Designing an antibody against a DUF4354 family protein

A methionine lies on one strand of our target, offering a flexible, nonpolar side chain between an arginine and a nearby glutamine. The target is a DUF4354 family protein from Enterobacteriaceae, possibly a single domain of it, and the binder is an antibody Fv.

Here is the target: MIIQAIPSSEETVVVEGKPMYEKTFKVVVYSKAKEPIELTGYVGCYKAFDEKGKEFDGRMVQADLLGTLKEGAKEGEISFVSDDESIYNAKFVKWSKDCPKLAKHPQ

And here is the starting antibody: VH: QVQLQESGPGLVKPSETLSLTCAVSGYTIGKGNILGWIRQPPGKGLEWIGSIDHSGSALYNPSLKSRVTISVDTSKNQFSLKLSSVTAADTAVYYCAGRNLITGKGLNWGQGTLVTVSS VL: QSVLTQPPSVSAAPGQKVTISCSGSSSIMDAVVISWYQQLPGTAPKKLIYDDNKRASGIPDRFSGSKSGTSATLGITGLQTGDEADYYCGTAENDYTWVFGGGTKLEIK

In silico complex, binder last:
């Protein structure tokens, strides 16, 4: 499975009176594997990384990037949100099995 | 004060399309909002129908996917449900609901509207 | 078959305590947080508990939530006749896909 991610926007939003920093990527996920890959919240999550390896969890994953992947591609946007402005340094997106619990408040 | 309010016909004939709208107040539909429809047949449990984000990206319950379309109109701060080819089995109270992915905190529910499918 | 399993009903007298369970597989329960909703007769569901154990705004502290292993639990103490309702646990498989237990009817004698 290969993930290509291109930065598309950086925005500041105010949530409950606090500034939050949002970085959005346009993402393509593709696989030549015959066996299905399950891109569901129970199996894993998308994470973003900066060049120093600092991790940021995906918060808003478009539905088209979820579900079963088999010999093909999925495309959509992922937005990563943090109270730490360093999220704007994120450059890479990976699929990870080490995830925060679903429906949790972002850090 | 966040509020979600369903509207639409309470009676739909078999084979026709059920169409409902949910008006959202207390916030503007935007990034982080996930909006959806849940139904409850009389005396039965809750069934998730589908959900949509502000961009129009949606997921549907596989058991209904072939008959369901959910749409969002951010200019009206509303989202909608269309369920085609209805039968008596589609008689239920229909709820709209929403959550904010940034703040979390589970679902906020509309009041629900009964839709009866009958000839 | 529901991903989240709840008992169909529980009953108790006014002033007593009850617990309502919500069970799932370890793979699901380890990955999620659980919310609880109260549905009074003829009304919409109302959020009671989110993030396993946090009370929604305006919910009295006699309502509590916990999660351990493959089970989440709603606790209600000091039962009142107004607590007679259906109670649902719920979670998300992903941001879009919402999952509910089958519901538990609480009967007050």
């Amino acid at each position: 499975m290969i993930i290509q991610a291109i930065p598309s926007s950086e925005e500041t939003v105010v949530v409950e009176g606090k500034p939050m920093y949002e970085k959005t990527f346009k993402v393509v996920v593709y696989s030549k594997a015959k066996e299905p890959i399950e891109l569901t919240g129970y199996v894993g999550c998308y994470k973003a990384f900066d060049e120093k390896g600092k991790e940021f969890d995906g918060r808003m994953v478009q539905a088209d990037l979820l579900g079963t992947l088999k010999e093909g591609a999925k495309e959509g946007e992922i937005s990563f949100v943090s109270d730490d402005e360093s999220i704007y340094n994120a450059k890479f997106v990976k699929w990870s099995k080490d995830c925060p619990k679903l429906a949790k408040h972002p850090q | 004060q966040v509020q979600l309010q369903e509207s639409g016909p309470g009676l739909v004939k078999p084979s026709e399309t059920l169409s409902l709208t949910c008006a959202v107040s207390g916030y503007t539909i935007g990034k982080g909002n996930i909006l959806g429809w849940i139904r409850q047949p009389p005396g039965k449990g809750l069934e998730w129908i589908g959900s949509i984000d502000h961009s129009g990206s949606a997921l549907y319950n596989p058991s209904l996917k072939s008959r369901v379309t959910i749409s969002v109109d951010t200019s009206k701060n509303q989202f909608s449900l269309k369920l085609s080819s209805v039968t008596a089995a589609d008689t239920a109270v229909y709820y709209c609901a929403g959550r904010n992915l940034i703040t979390g905190k589970g679902l906020n529910w509309g009041q629900g509207t009964l839709v009866t499918v009958s000839s | 078959q529901s991903v989240l399993t709840q008992p169909p009903s529980v009953s108790a007298a006014p002033g007593q305590k009850v617990t309502i369970s919500c069970s799932g597989s370890s793979s699901i329960m380890d990955a999620v947080v659980i919310s609880w909703y109260q549905q009074l007769p003829g009304t919409a569901p109302k959020k009671l508990i989110y993030d396993d154990n946090k009370r929604a705004s305006g919910i009295p502290d006699r309502f509590s939530g916990s999660k351990s292993g493959t089970s989440a639990t709603l606790g209600i103490t000091g039962l009142q006749t107004g607590d007679e309702a259906d109670y649902y646990c719920g979670t998300a498989e992903n941001d879009y896909t919402w999952v509910f237990g089958g519901g538990t009817k609480l009967e007050i004698k």

Binder residues carry HC or LC, for heavy or light chain, and unlabelled residues belong to the target. Numbering runs sequentially along each chain rather than following an antibody scheme. Every structure is modelled, and every effect comes from comparing predicted interfaces, with nothing measured. Each design is built on the current lead and judged against it.

We begin in CDR-H3, with HC Leu101 to Met and HC Lys105 to Thr. The leucine rests on Arg59 and Met60, its backbone hydrogen bonding to Arg59, and the lysine forms a salt bridge with Glu16. The pair is predicted to bind more weakly. No reliable pose emerges, so lost charge pairing and altered packing both remain possible causes.

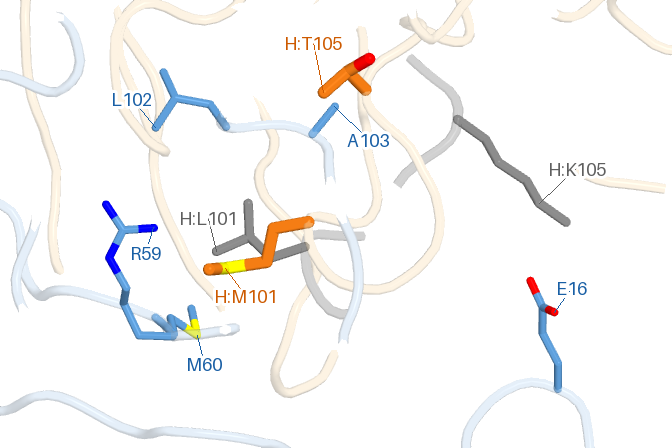
HC Leu101 to Met and HC Lys105 to Thr near Glu16, Arg59 and Met60, with old side chains gray, new ones orange and target residues blue. Each close-up shows one of several predicted models, with close polar atoms joined by dashes; the text follows the consensus of the predictions, so the two can differ.

Over in CDR-L1, we try LC Val32 to Pro, where the valine contacts Leu102. Predicted affinity decreases, and the antibody cannot be placed with confidence. Proline restricts the backbone, which may disturb the neighbouring residues that hydrogen bond to Leu102.

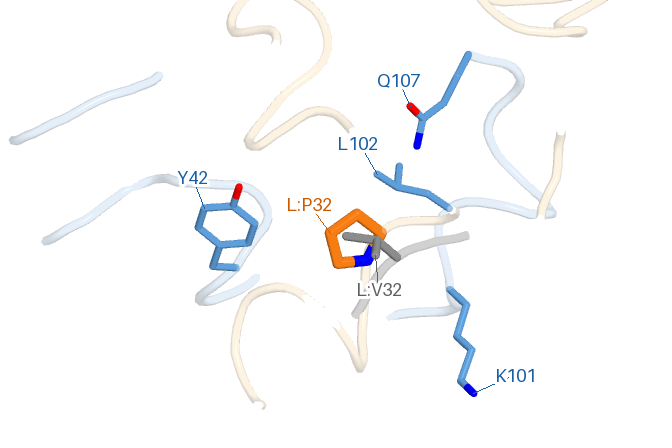
LC Val32 to Pro, with Tyr42, Lys101 and Leu102.

One of those neighbours changes in LC Val33 to Gly. This valine lies against Lys101 and Ala103 and pairs with Leu102, backbone to backbone. The substitution is expected to hurt. The pose is again uncertain, but glycine plausibly removes useful packing and loosens the loop.

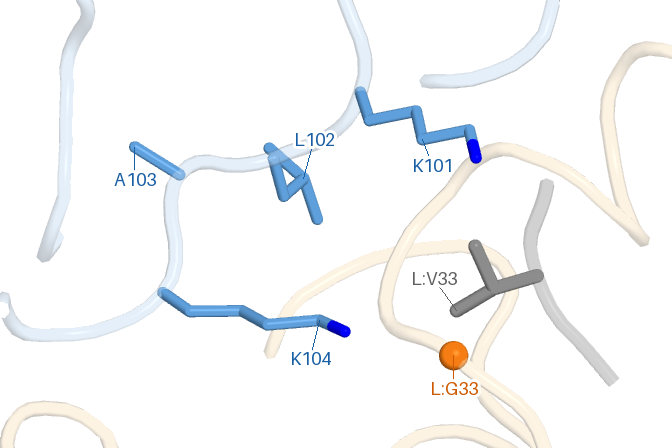
LC Val33 to Gly, with Lys101, Leu102 and Ala103.

What about LC Val33 to Trp, putting a large ring against that same stretch? It is predicted to be tolerated, with essentially no change. Tryptophan keeps Lys101 and reaches Lys104, but gives up Ala103 and the backbone bond. The gains and losses seem to cancel, and the starting antibody remains the current lead.

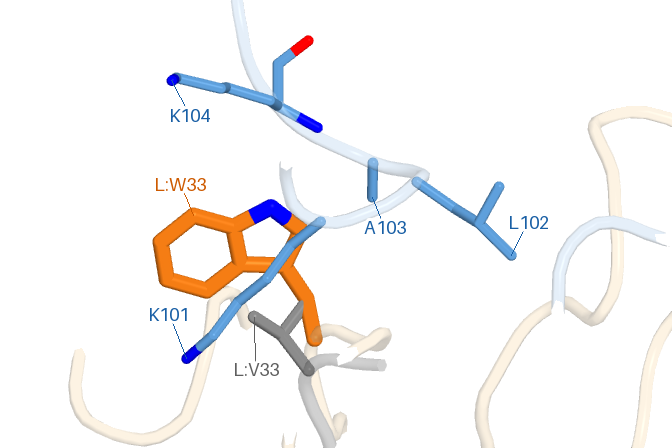
LC Val33 to Trp, beside Lys101 through Lys104.

Now we combine HC Gly32 to Tyr with LC Asp51 to Tyr. The glycine, in CDR-H1, only grazes Met60, and the aspartate, in CDR-L2, sits at the fringe of Ala103, Lys104 and His105. Predicted affinity increases greatly, and both substitutions enter the current lead. The pose shifts, with HC Tyr32 covering Arg59, Met60 and Val81 and hydrogen bonding to Glu22, while LC Tyr51 meets Leu102, Pro106 and Gln107. Filling unused space probably helps, though this design cannot divide the credit.

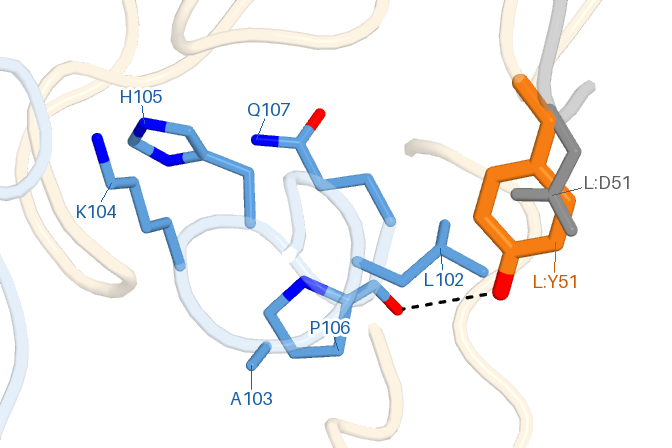
LC Asp51 to Tyr, alongside Leu102 through Gln107.

HC Tyr32 to Phe removes the hydroxyl from the ring that covers Met60 and bonds to Glu22. This design is predicted to bind worse. Phenylalanine still touches Glu22, Met60 and Val81, but the hydrogen bond and the Arg59 contact disappear. The polar tip appears to matter.

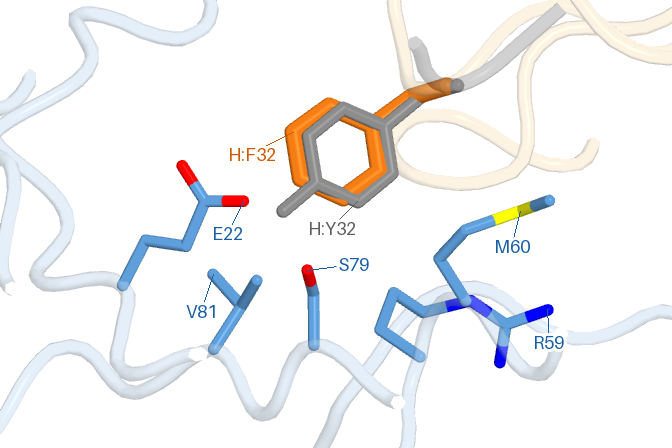
HC Tyr32 to Phe, among Glu22, Arg59, Met60 and Val81.

With LC Asp30 to Met, we replace a CDR-L1 residue that now hardly reaches Lys101. Predicted affinity stays about level. Methionine is just as peripheral, suggesting that this position contributes little, and we keep the aspartate.

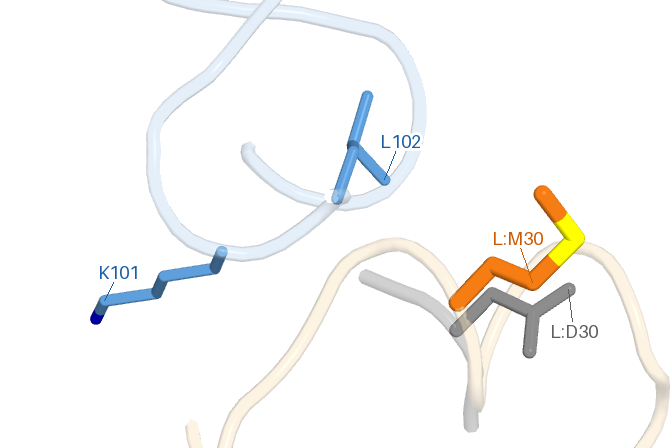
LC Asp30 to Met, near Lys101 and Leu102.

Back in CDR-H3, HC Ile102 to Tyr changes the side chain resting on Val15. The substitution is predicted to be damaging. Tyrosine retains Val15, adds Val81 and makes a backbone hydrogen bond to Arg59, so its own contacts do not explain the result. Its bulk may be unsettling the interface elsewhere, since contacts to Pro106 and a bond to His105 drop away.

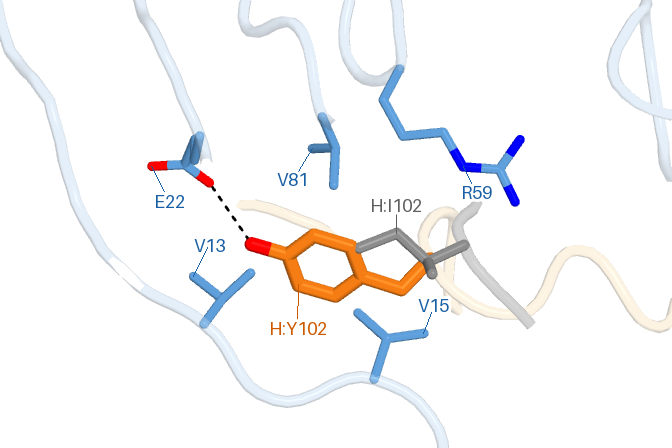
HC Ile102 to Tyr, with Val15, Arg59 and Val81.

Next we pair HC Tyr32 to Trp with LC Met29 to Asp. The tyrosine links Glu22 to the patch around Met60, while the methionine merely brushes Lys101. The antibody is predicted to bind far more weakly, and there is no trustworthy pose to inspect. The larger ring may fit poorly, or the aspartate may upset CDR-L1.

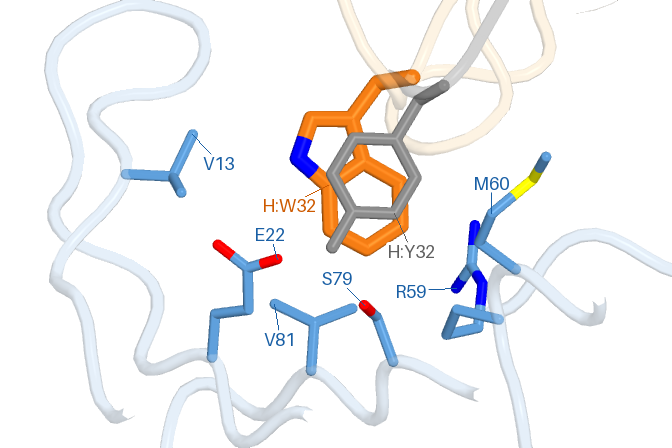
HC Tyr32 to Trp, with Glu22, Arg59, Met60 and Val81.

HC Ile102 to Leu moves the branch point of the side chain that touches Val15. This design is predicted to bind more tightly and becomes the current lead. Leucine spans Val15, Arg59 and Val81, with a backbone hydrogen bond to Arg59. It probably fills this largely nonpolar patch better than isoleucine does, without the bulk of tyrosine.

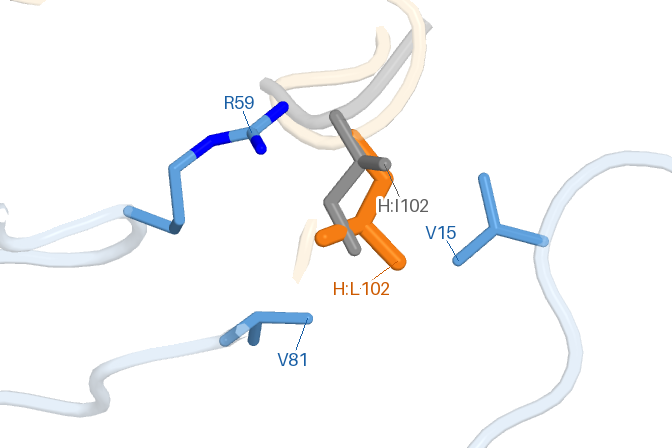
HC Ile102 to Leu, against Val15, Arg59 and Val81.

LC Tyr51 to Asp restores the original residue where the ring now leans only on Leu102. The substitution is expected to help, and we carry it forward. Aspartate contacts Lys104 and His105 and hydrogen bonds to the His105 backbone. HC Arg99 and HC Thr103 also gain bonds to this loop, although the salt bridge from HC Lys105 to Glu16 is lost. A small acidic residue seems to let the loop settle closer, and HC Tyr32 now looks like the source of the earlier large gain.

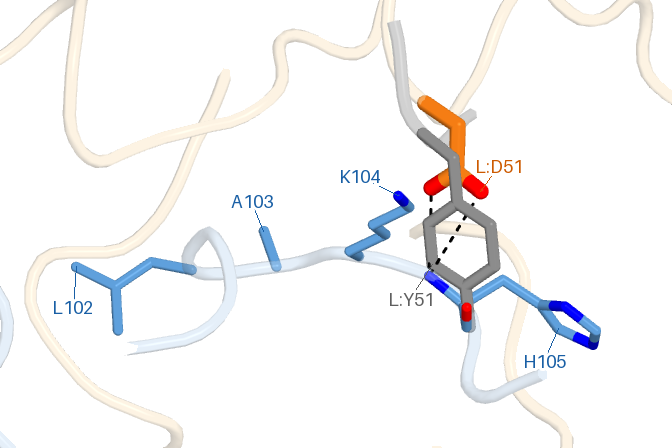
LC Tyr51 to Asp, beside Leu102 through His105.

In CDR-L3, we make LC Tyr96 to Ile. The tyrosine lies across Gln62, Ala63 and Leu66 and hydrogen bonds to the Ala63 backbone. Predicted affinity decreases sharply. Isoleucine keeps only Ala63, and HC Ile34 and HC Asp53 lose touch with Met60. A shorter side chain with no hydroxyl apparently cannot span this surface.

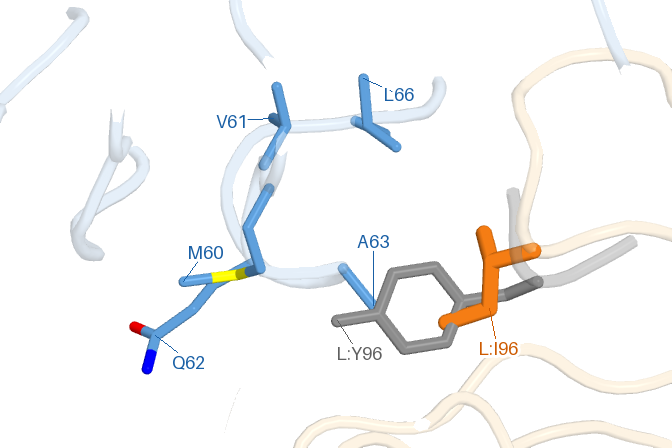
LC Tyr96 to Ile, facing Gln62, Ala63 and Leu66.

Consider HC Tyr32 to Trp together with LC Asp51 to Tyr, replacing the residues that bond to Glu22 and the His105 backbone, respectively. The combination is predicted to be very damaging. The pose moves, and although tryptophan packs broadly over Glu22, Arg59, Met60, Ser79 and Val81, it makes no hydrogen bond to Glu22. LC Tyr51 turns to Leu102 and Gln107, and HC Arg99 loses its bond to Lys104. Wider packing seems a poor exchange for these bonds, but we cannot apportion the loss.

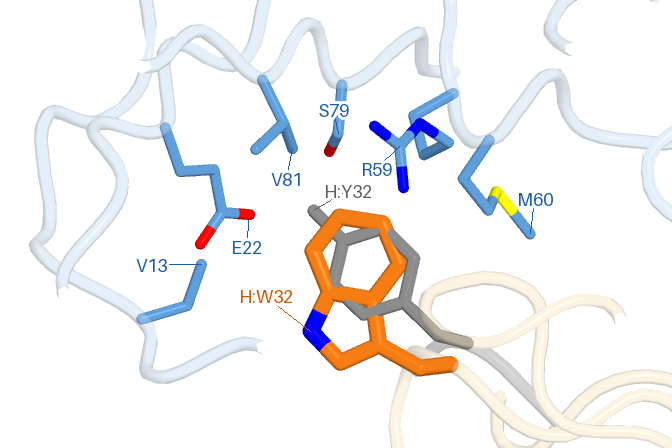
HC Tyr32 to Trp, with Glu22, Arg59, Met60, Ser79 and Val81.

We turn to HC Lys31 to Ala with LC Thr91 to Val. The lysine, in CDR-H1, forms a salt bridge with Glu22 and hydrogen bonds to Thr24 and Ser79, while the threonine, in CDR-L3, scarcely meets Leu102 and Ala103. This design is predicted to bind much worse. Alanine just skims Met60, and valine just skims Tyr42. Losing the lysine's polar network is the likelier cause, though the valine may contribute, and bonds to Lys104 and His105 also vanish.

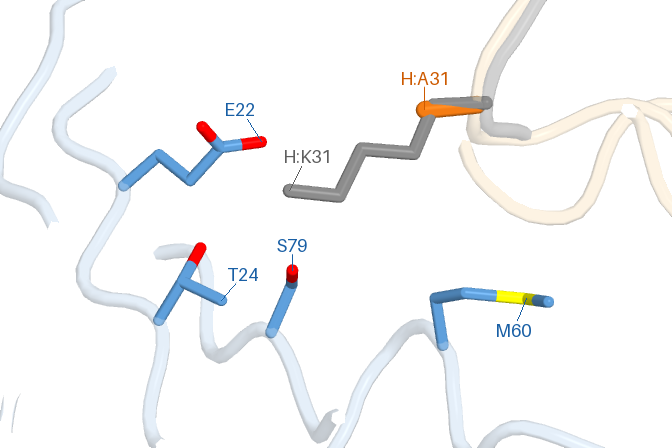
HC Lys31 to Ala, with Glu22, Thr24, Met60 and Ser79.

LC Val33 to Ser alters a residue that now contacts Lys101, Ala103 and Lys104 and pairs with the Leu102 backbone. It is expected to hurt. Serine makes only glancing contact with Lys101 and Ala103, and the backbone pairing goes. Alongside glycine and tryptophan, this suggests that the position needs some nonpolar bulk.

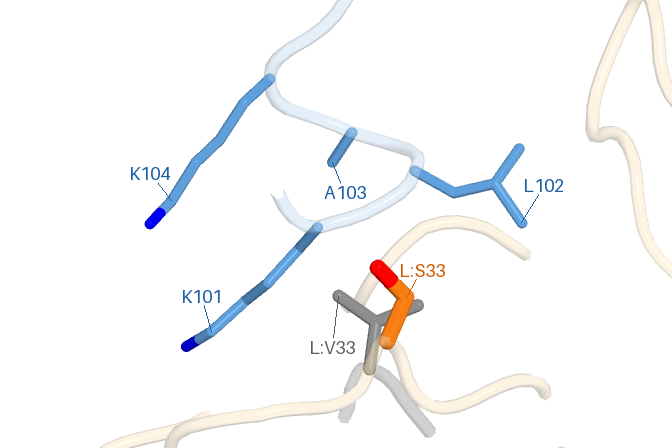
LC Val33 to Ser, along Lys101 through Lys104.

Now take HC Arg99 to Trp with LC Val33 to Trp. The arginine, in CDR-H3, rests on Ala103 and hydrogen bonds to the backbones of Ala103 and Lys104, while the valine lines the same loop. Predicted affinity decreases steeply. HC Trp99 finds no lasting contact, LC Trp33 touches only Lys101 and Ala103, and LC Asp51 loses its bond to His105. Because LC Trp33 is tolerated in the starting antibody, suspicion falls on the arginine's removal, though the two rings may be worse together.

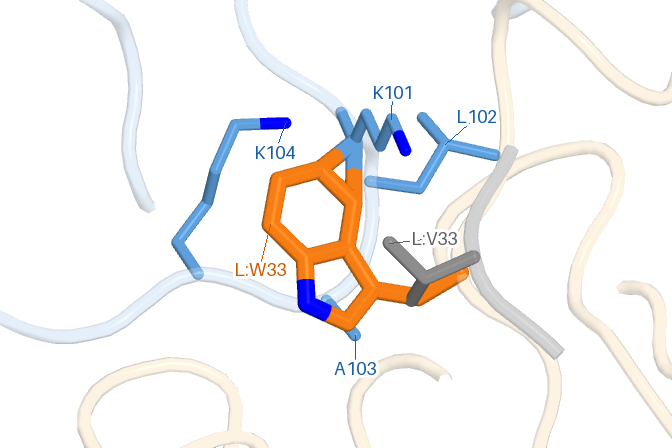
LC Val33 to Trp, next to Lys101, Leu102, Ala103 and Lys104.

HC Arg99 to Leu changes that partner of Ala103 and Lys104 by itself. The antibody is predicted to bind more weakly. Leucine does not consistently reach the target, and HC Thr103 loses its bond to His105. Arginine's length and hydrogen bond donors seem to provide a hold that neither nonpolar replacement can match.

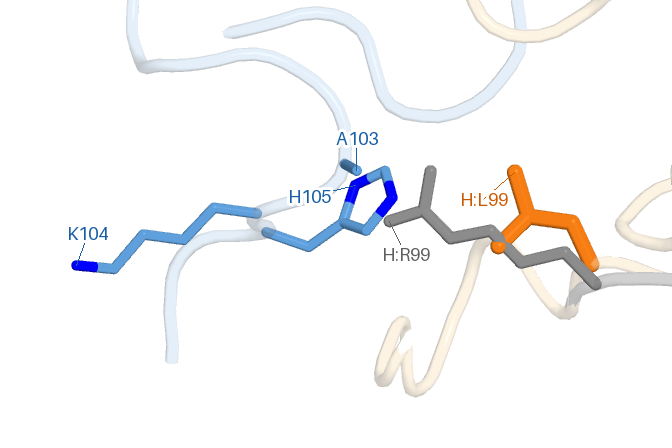
HC Arg99 to Leu, with Ala103, Lys104 and His105.

Our best design overall, then, carries just HC Gly32 to Tyr and HC Ile102 to Leu, with the light chain back at its starting sequence. It is predicted to bind far better than the starting antibody, through a confidently modelled interface.

Here is that design: VH: QVQLQESGPGLVKPSETLSLTCAVSGYTIGKYNILGWIRQPPGKGLEWIGSIDHSGSALYNPSLKSRVTISVDTSKNQFSLKLSSVTAADTAVYYCAGRNLLTGKGLNWGQGTLVTVSS VL: QSVLTQPPSVSAAPGQKVTISCSGSSSIMDAVVISWYQQLPGTAPKKLIYDDNKRASGIPDRFSGSKSGTSATLGITGLQTGDEADYYCGTAENDYTWVFGGGTKLEIK

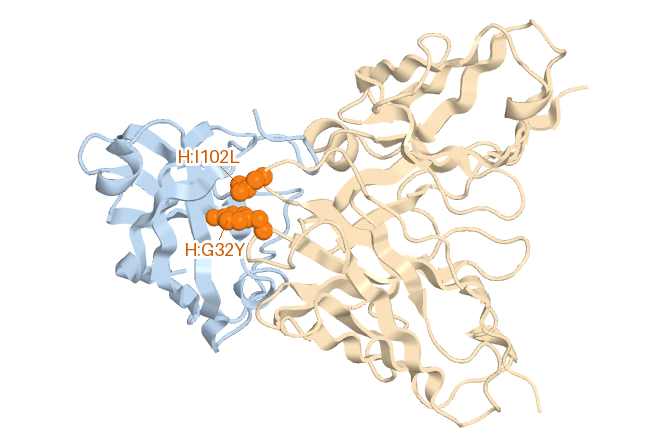
The whole final complex, with the target pale blue, the binder pale orange and the side chains that differ from the start as orange spheres.

So what does this target want? Around Met60, the predictions favor a ring with a polar tip, tyrosine at HC 32, that packs while bonding to Glu22. They favor a medium aliphatic side chain, leucine at HC 102, over Val15 and Val81, and another tyrosine at LC 96 across Gln62, Ala63 and Leu66. On less direct evidence, they favor keeping lysine at HC 31 for Glu22, Thr24 and Ser79.

Along the loop from Lys101 to His105, the predictions favor partners for the exposed backbone: arginine at HC 99, aspartate at LC 51 and valine at LC 33, which also supplies nonpolar packing. They argue against proline at LC 32, glycine or serine at LC 33, and tyrosine at HC 102 or LC 51. Above all, they argue against giving up a well-placed hydrogen bond merely to add nonpolar surface.